A leucine with an arginine for a neighbor sits in the middle of this site, on a helix of a MerR family transcriptional regulator from Pseudomonadota. More leucines extend the nonpolar surface, and further arginines line its edges. The binder is a 75-residue minibinder. All structures and binding effects here are model predictions, and none is an experimental finding.

Target sequence: MYIGELAKRSGASARAIRLYESLGLLGQVQRQGSYRVYRDESVALVQMIRQALALGLRLAELAPVLNGDGEPDWDRLAALLAQKRASLRQEIARLERLDQELICIEAEIRACTDLQQRSPACEPVRSRHQQKDASVLETP

Starting binder sequence: SFSGLSKKEREALEFFLEHASSVDAQATIRERFEEYVRRRRESGGDDDDDDEFDDLFLALLSAGLDPDDVLAFLQ

Predicted structure:
């Protein structure tokens, strides 16, 4: 198939497919005159590359794993996936700590705001929820 | 030398030259990039010359550029 059909069937752009070919990820690609002719197996290879990129793997990491004739180095792939999972777990833990810090800060601000509203010396800005049966609006 | 590069083309070239592995690689990248841009403009933006594009890719990858960065710039 030509690059236009491969792009359509795999969902990759033509420029992406050319880069994958230049990296050796698509195996041997035949030519018919000036046009590249891709195998049917190239659809699955391109789709797999796209999925790996969507999971946050990099082309630089994939190239040494996929540079054979369509057969991955399974040991290198397993190590790469394990390393990616470890990095993701660390990032999740970091984001959870950040979320907890924000929760604590919000609680402190709310407590300070409530104290100001109880103080006789402080008069808060009046809320716009003033009609007896007015629309319900989100109010603090 | 080609001095009529767009802002995007100039930024891409500067990035590639900054990250190239050697001065010889920089010279090759500049030549291939300028030739690619010249060919595209002469063909009215209809890129019918795959070899110029592939030559540029090979020059960039041989210079040690990260293929993810190459993809992002050449979209």
């Amino acid at each position: 198939m030509y690059i236009g059909e491969l792009a359509k069937r795999s969902g990759a752009s033509a420029r992406a497919i050319r880069l994958y070919e230049s990296l050796g990820l698509l195996g041997q690609v035949q030519r018919q005159g000036s046009y590249r002719v891709y195998r049917d197996e190239s659809v699955a290879l391109v789709q797999m590359i796209r999925q790996a990129l969507a999971l946050g793997l990099r082309l630089a990491e994939l190239a040494p794993v996929l540079n054979g004739d369509g057969e991955p180095d399974w040991d290198r792939l397993a190590a790469l996936l394990a390393q990616k999972r470890a990095s993701l777990r660390q990032e999740i833990a970091r984001l959870e700590r950040l979320d907890q810090e924000l929760i604590c800060i919000e609680a402190e601000i709310r407590a300070c705001t409530d104290l100001q509203q109880r103080s006789p010396a402080c008069e808060p800005v009046r809320s716009r929820h003033q009609q007896k049966d007015a629309s319900v609006l989100e109010t603090p | 030398s080609f001095s009529g590069l767009s802002k995007k083309e100039r930024e891409a070239l500067e990035f590639f030259l900054e990250h190239a592995s050697s001065v010889d690689a920089q010279a090759t990248i500049r030549e291939r990039f300028e030739e690619y841009v010249r060919r595209r403009r002469e063909s009215g933006g209809d890129d019918d010359d795959d070899d110029e594009f592939d030559d540029l890719f090979l020059a960039l990858l041989s210079a040690g550029l990260d293929p993810d960065d190459v993809l992002a710039f050449l979209q």

At the start, the binder's Phe57, Leu61, Pro67 and Leu71, on its third and fourth helices, cover the nonpolar patch around target Leu19 and Leu23. Binder Asp50, Asp51 and Asp54 pair with target Arg18, Arg31 and Arg36, while binder Asp66 and Asp68 meet target Arg58. Each variant is made from the baseline, the best design up to that point.

Applied to the starting design, Glu9Asp/Leu74Thr is predicted to favor binding. Position 9, in the binder's first helix, has no steady contact with the target before or after. In the fourth helix, Leu74 makes a backbone hydrogen bond to target Arg15, whereas Thr74 rests against that arginine. Elsewhere, binder Asp47 and Asp51 gain salt bridges to target Arg15 and Arg36 respectively, binder Val70 reaches target Leu19, and binder Phe53 loses touch with target Arg18. Location makes the threonine the likelier cause, but the edits are not tested apart. Both enter the baseline.

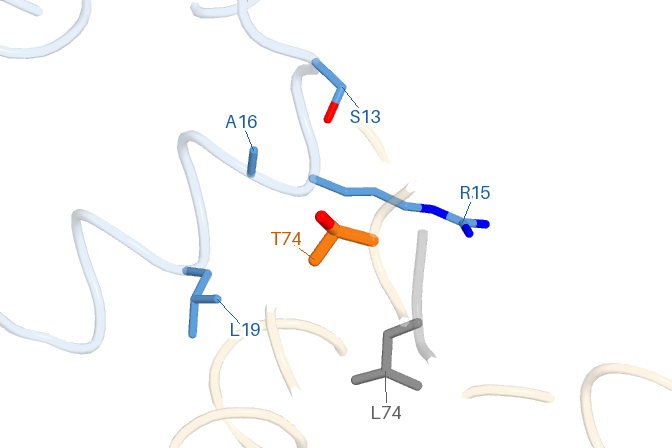
Leu74Thr beside target Arg15, Ala16 and Leu19, with the old side chain gray, the new one orange and the target's residues blue. The close-ups each come from a single predicted structure, whose polar contacts are dashed; the text follows the consensus of the predictions, so the two can differ.

Modelling Phe57Tyr/Thr74Glu against the target places it far below the baseline, with no reliable binding pose. In the baseline, binder Phe57 lies against target Arg18 and Leu19, and binder Thr74 against target Arg15. A hydroxyl or a carboxylate may be costly to bury at these packed positions, even with arginines nearby. Either edit could be responsible, and neither is kept.

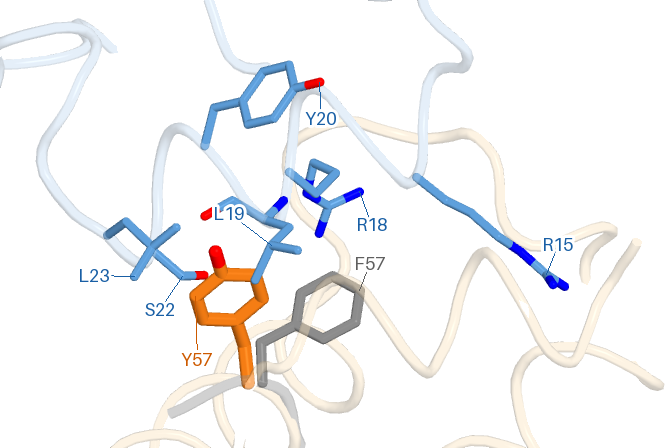
Phe57Tyr laid onto the baseline pose, near target Arg18, Leu19 and Leu23.

The predicted binding call for Asp68Met is a large loss, and the complex no longer settles into a convincing arrangement. Asp68, at the start of the binder's fourth helix, packs against target Arg58 and Leu59, forms a salt bridge with that arginine, and hydrogen-bonds to the backbone of target Leu59 and Ala60. Methionine offers bulk but no carboxylate, which suggests that the polar bonds hold this end of the interface.

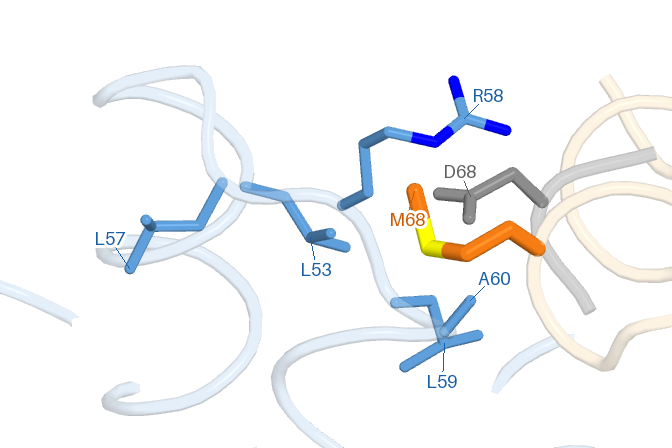
Asp68Met superimposed on the baseline pose, by target Arg58, Leu59 and Ala60.

Applied to the baseline, Leu71Val/Phe73Arg strongly disfavors binding in the model, leaving the binder's placement uncertain. Binder Leu71 reaches target Ala16, Leu19, Tyr20 and Leu59, while Phe73, on the same binder helix, has no lasting target contact. The shorter valine may underfill the hollow, or the arginine may disturb the binder's fold and add positive charge near an already basic site. This variant cannot separate the two.

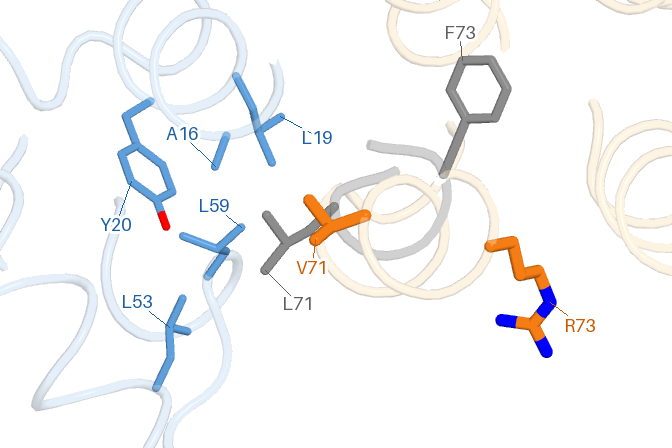
Leu71Val/Phe73Arg, with target Ala16, Leu19, Tyr20 and Leu59.

The prediction for Leu71Met places it below the baseline. Methionine keeps the contacts with target Leu19 and Leu59 and adds target Leu53, but gives up target Ala16 and Tyr20. Being nonpolar is apparently not enough here: leucine's branched end seems to fit the hollow better than a longer, flexible chain. Leu71 stays.

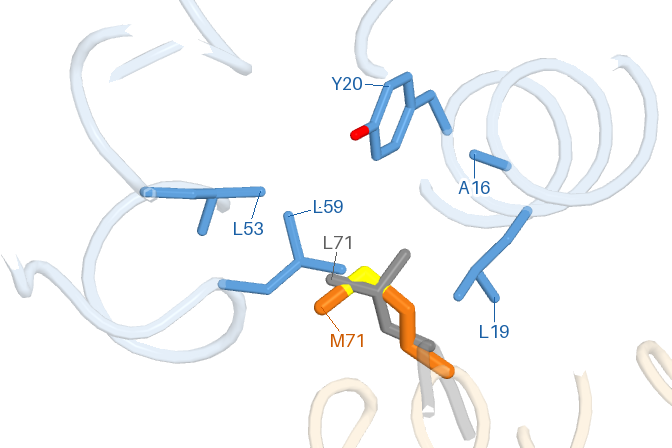
Leu71Met among target Ala16, Leu19, Tyr20, Leu53 and Leu59.

For Asp66Met, the computed call is a large loss, with no dependable pose. Asp66 sits in the loop before the binder's fourth helix and forms a salt bridge with target Arg58, which methionine cannot do. Aspartates in such places often cap the following helix too, so the edit may cost both a charge pair and local structure.

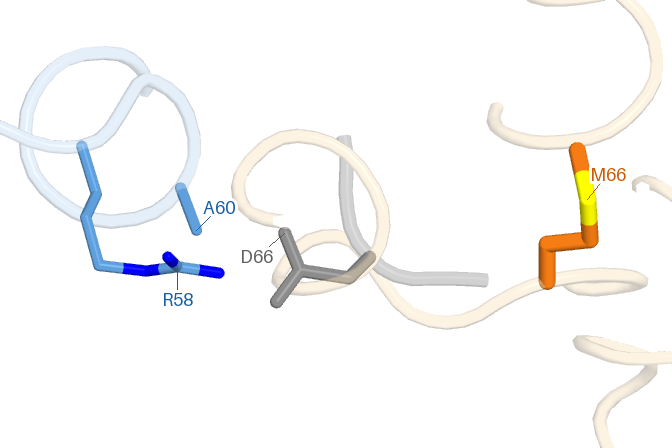
Asp66Met overlaid on the baseline pose, next to target Arg58 and Ala60.

Introduced into the baseline, Leu58Glu is predicted to be about binding-neutral. Leu58, on the binder's third helix, touches target Ser22, and the glutamate makes no steady contact. That bit of packing appears dispensable, and the added charge finds no partner. The edit is not carried forward.

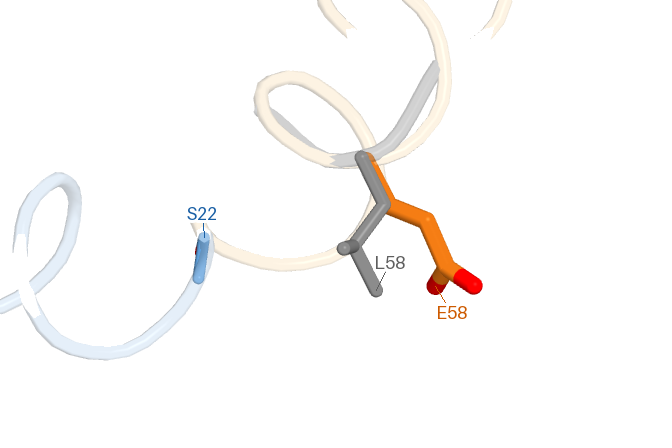
Leu58Glu near target Ser22.

Modelling places Asp68Pro far below the baseline and yields no trustworthy pose. Proline is often tolerated in the first turn of a helix, but it cannot pair with target Arg58, and its side chain cannot hydrogen-bond to the backbone of target Leu59 and Ala60. Together with the methionine result, this points to a need for the aspartate's polar chemistry.

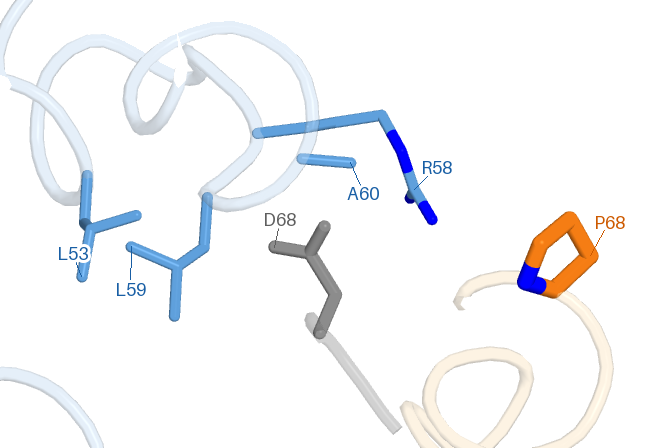
Asp68Pro set on the baseline pose, facing target Arg58, Leu59 and Ala60.

The predicted call for Asp49Tyr is essentially no change. Asp49, in the acidic loop before the binder's third helix, leans on target Tyr35. The tyrosine keeps that contact and extends to target Ser34, but binder Asp47 loses its salt bridge to target Arg15. The two effects may cancel, and the baseline retains Asp49.

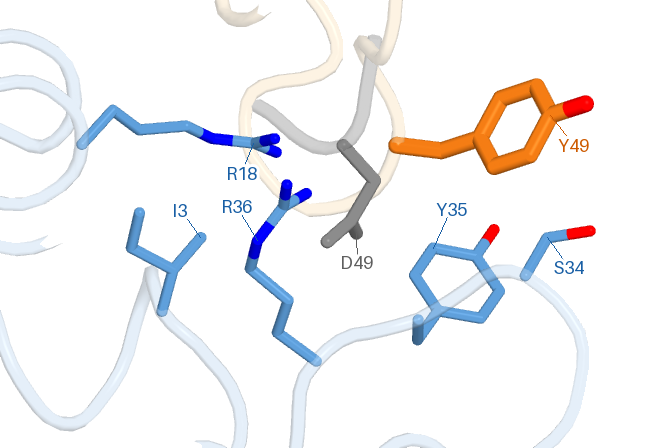
Asp49Tyr alongside target Ser34, Tyr35 and Arg36.

Applied to the baseline, Asp50Leu is expected to favor binding. By this stage, binder Asp50 holds target Arg18 through a backbone hydrogen bond rather than its original salt bridge, and leucine preserves that bond. Binder Phe53 also regains its packing against target Arg18. Removing an unpaired charge from a run of aspartates may help the loop settle around the arginine. Leu50 joins the baseline.

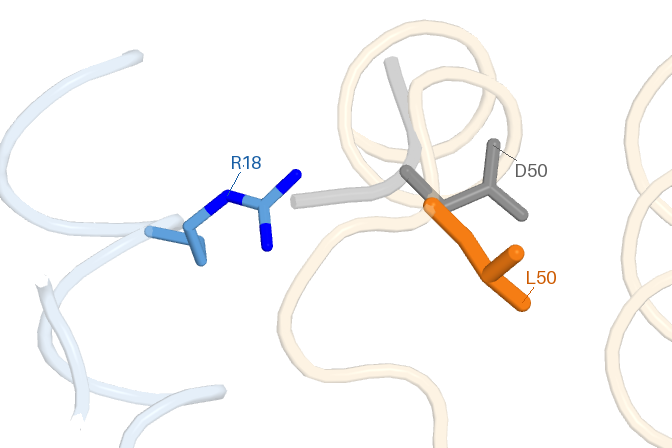
Asp50Leu beside target Arg18.

The computed result for Pro67Gly falls far below the baseline, without a well-defined pose. Pro67 opens the binder's fourth helix and presses its ring against target Leu23, Leu59 and Ala60. Glycine removes that nonpolar surface and loosens the backbone between the two binder aspartates that grip target Arg58, and both effects probably contribute.

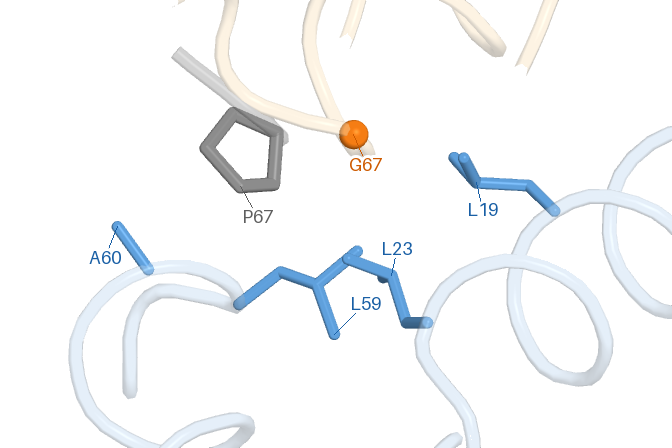
Pro67Gly mapped onto the baseline pose, with target Leu23, Leu59 and Ala60.

The modelled binding call for Leu50Phe is a loss. The loop's backbone hydrogen bond to target Arg18 gives way to a glancing contact. Binder Asp51 also loses its salt bridge to target Arg36, and binder Thr74 its contact with target Ala16. The bulky ring plausibly shifts the loop, so the benefit of leucine does not extend to every hydrophobic residue.

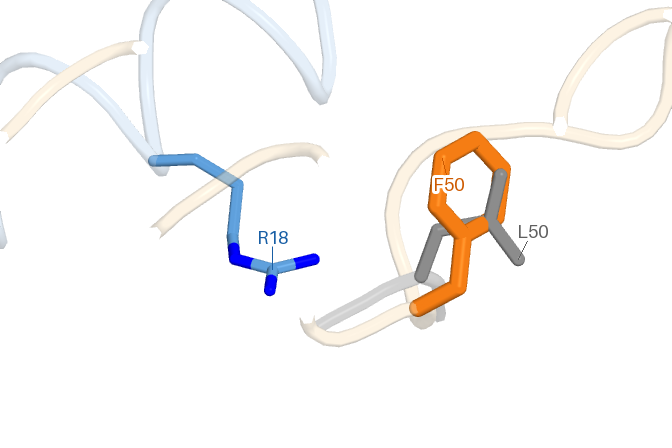
Leu50Phe next to target Arg18.

Made on the baseline, Leu50Gln/Asp66Pro is predicted to disfavor binding heavily, and no clear pose emerges. The edits touch two binder loops: position 50 supplies the backbone bond to target Arg18, and Asp66 a salt bridge to target Arg58. Since replacing Asp66 alone was already very costly, the proline could account for the result. The glutamine's own effect remains unknown.

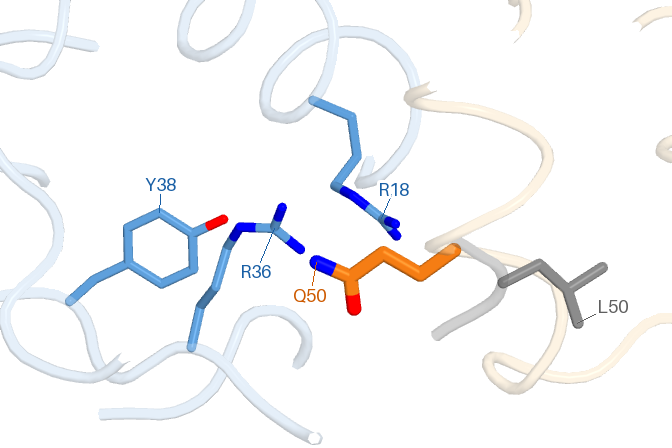
Leu50Gln laid over the baseline pose, near target Arg18, Arg36 and Tyr38.

Modelling Asp54Ala puts it far below the baseline, with the docking left unresolved. From the binder's third helix, Asp54 forms salt bridges with both target Arg18 and Arg36. Alanine suits a helix but reaches neither, so the likely cost is a charge that ties a target helix and a target strand to the binder at once.

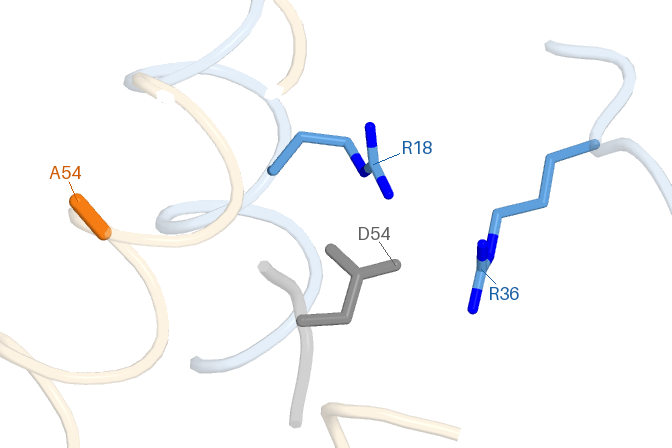
Asp54Ala superimposed on the baseline pose, by target Arg18 and Arg36.

For Phe53Trp, the predicted call is little or no change. Phe53, on the binder's third helix, lies against target Arg15 and Arg18, whereas tryptophan keeps only the Arg15 contact. Aromatic faces pair well with arginine side chains, and the larger ring may make up for the missing partner. Phe53 remains in the baseline.

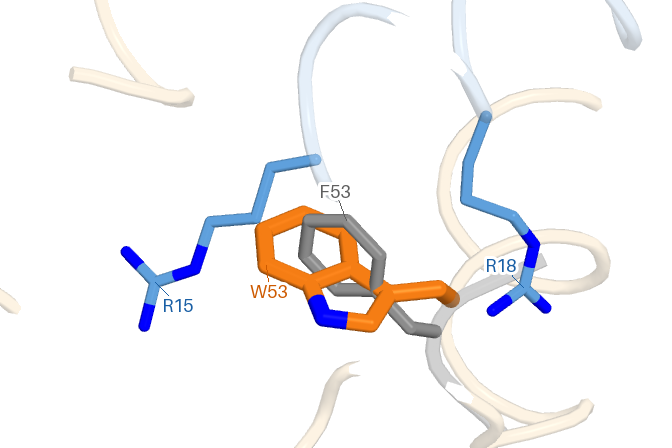
Phe53Trp with target Arg15 and Arg18.

Applied to the baseline, Pro67Ala disfavors binding in the prediction. Alanine still touches target Leu23 and Leu59 but no longer target Ala60, and binder Leu71 loses target Tyr20. The setback is milder than with glycine, consistent with a methyl group supplying part of the packing and stiffness of the proline ring.

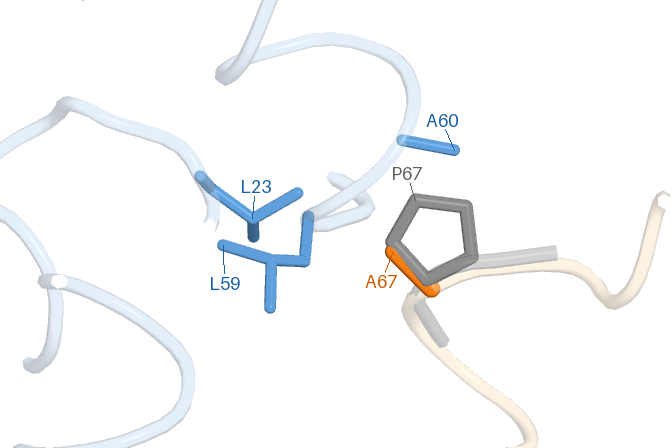
Pro67Ala against target Leu23, Leu59 and Ala60.

The model places Asp54Trp far below the baseline. Tryptophan spreads over target Ile3, Arg18, Glu21 and Arg36 and hydrogen-bonds to that glutamate, but both salt bridges disappear, as does the contact between binder Leu71 and target Tyr20. Read alongside the alanine variant, this suggests that broader contact cannot replace a negative charge between the two arginines.

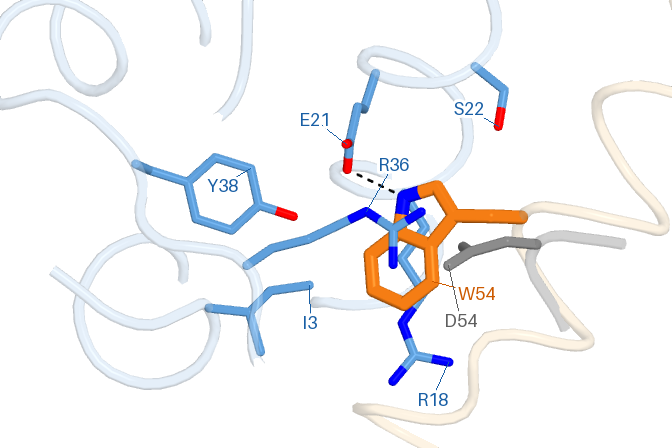
Asp54Trp amid target Ile3, Arg18, Glu21 and Arg36.

The predicted binding call for Phe57Leu is a gain. On the binder's third helix, leucine packs against target Arg18 and Leu19 just as phenylalanine does, so the contacts alone do not explain the improvement. A smaller aliphatic side chain may simply sit more comfortably there, which would also fit the poor showing of the variant containing Tyr57. The edit is kept.

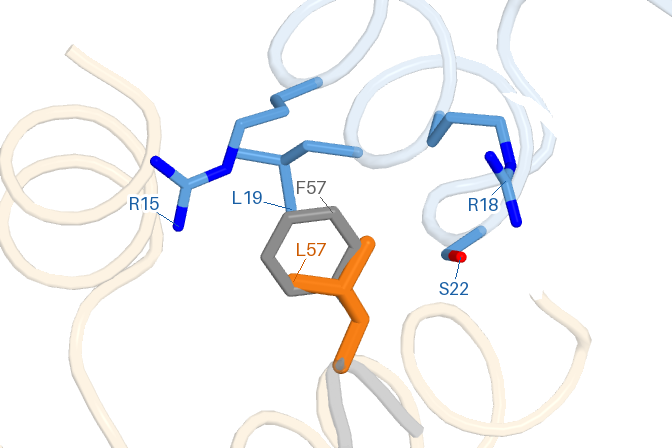
Phe57Leu near target Arg18, Leu19 and Ser22.

This last variant is the best overall, carrying Glu9Asp/Asp50Leu/Phe57Leu/Leu74Thr. Its interface is modelled with confidence, and it is predicted to bind far better than the starting design.

Final binder sequence: SFSGLSKKDREALEFFLEHASSVDAQATIRERFEEYVRRRRESGGDDDDLDEFDDLLLALLSAGLDPDDVLAFTQ

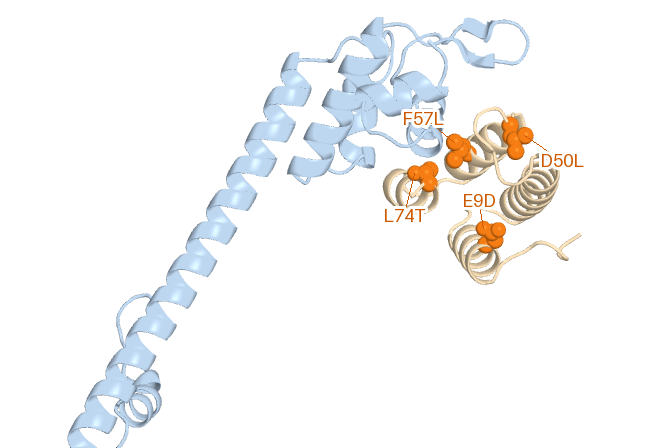
The final complex, target in pale blue and binder in pale orange, with side chains that differ from the start as orange spheres.

Against this target, the predictions favor a closely fitted nonpolar center with carboxylates on either side. Binder Leu57, Leu61, Pro67, Val70 and Leu71 cover the patch formed by target Leu19, Tyr20, Leu23 and Leu59. Leucine is preferred to phenylalanine at binder position 57 and to methionine at 71, and proline to smaller residues at 67. On one side, binder Asp54 pairs with target Arg18 and Arg36. On the other, binder Asp66 and Asp68 hold target Arg58, with Asp68 also bonding to the adjoining target backbone.

Around target Arg15 and Arg18, the predictions support an aromatic ring at binder position 53, leucine at 50 with its backbone hydrogen bond intact and, less certainly, threonine at 74. Binder positions 49 and 58 each tolerate a very different residue. The changes to avoid are phenylalanine at 50, shrinking Pro67 and, above all, trading the aspartates at 54, 66 or 68 for nonpolar side chains, even ones that touch more of the target.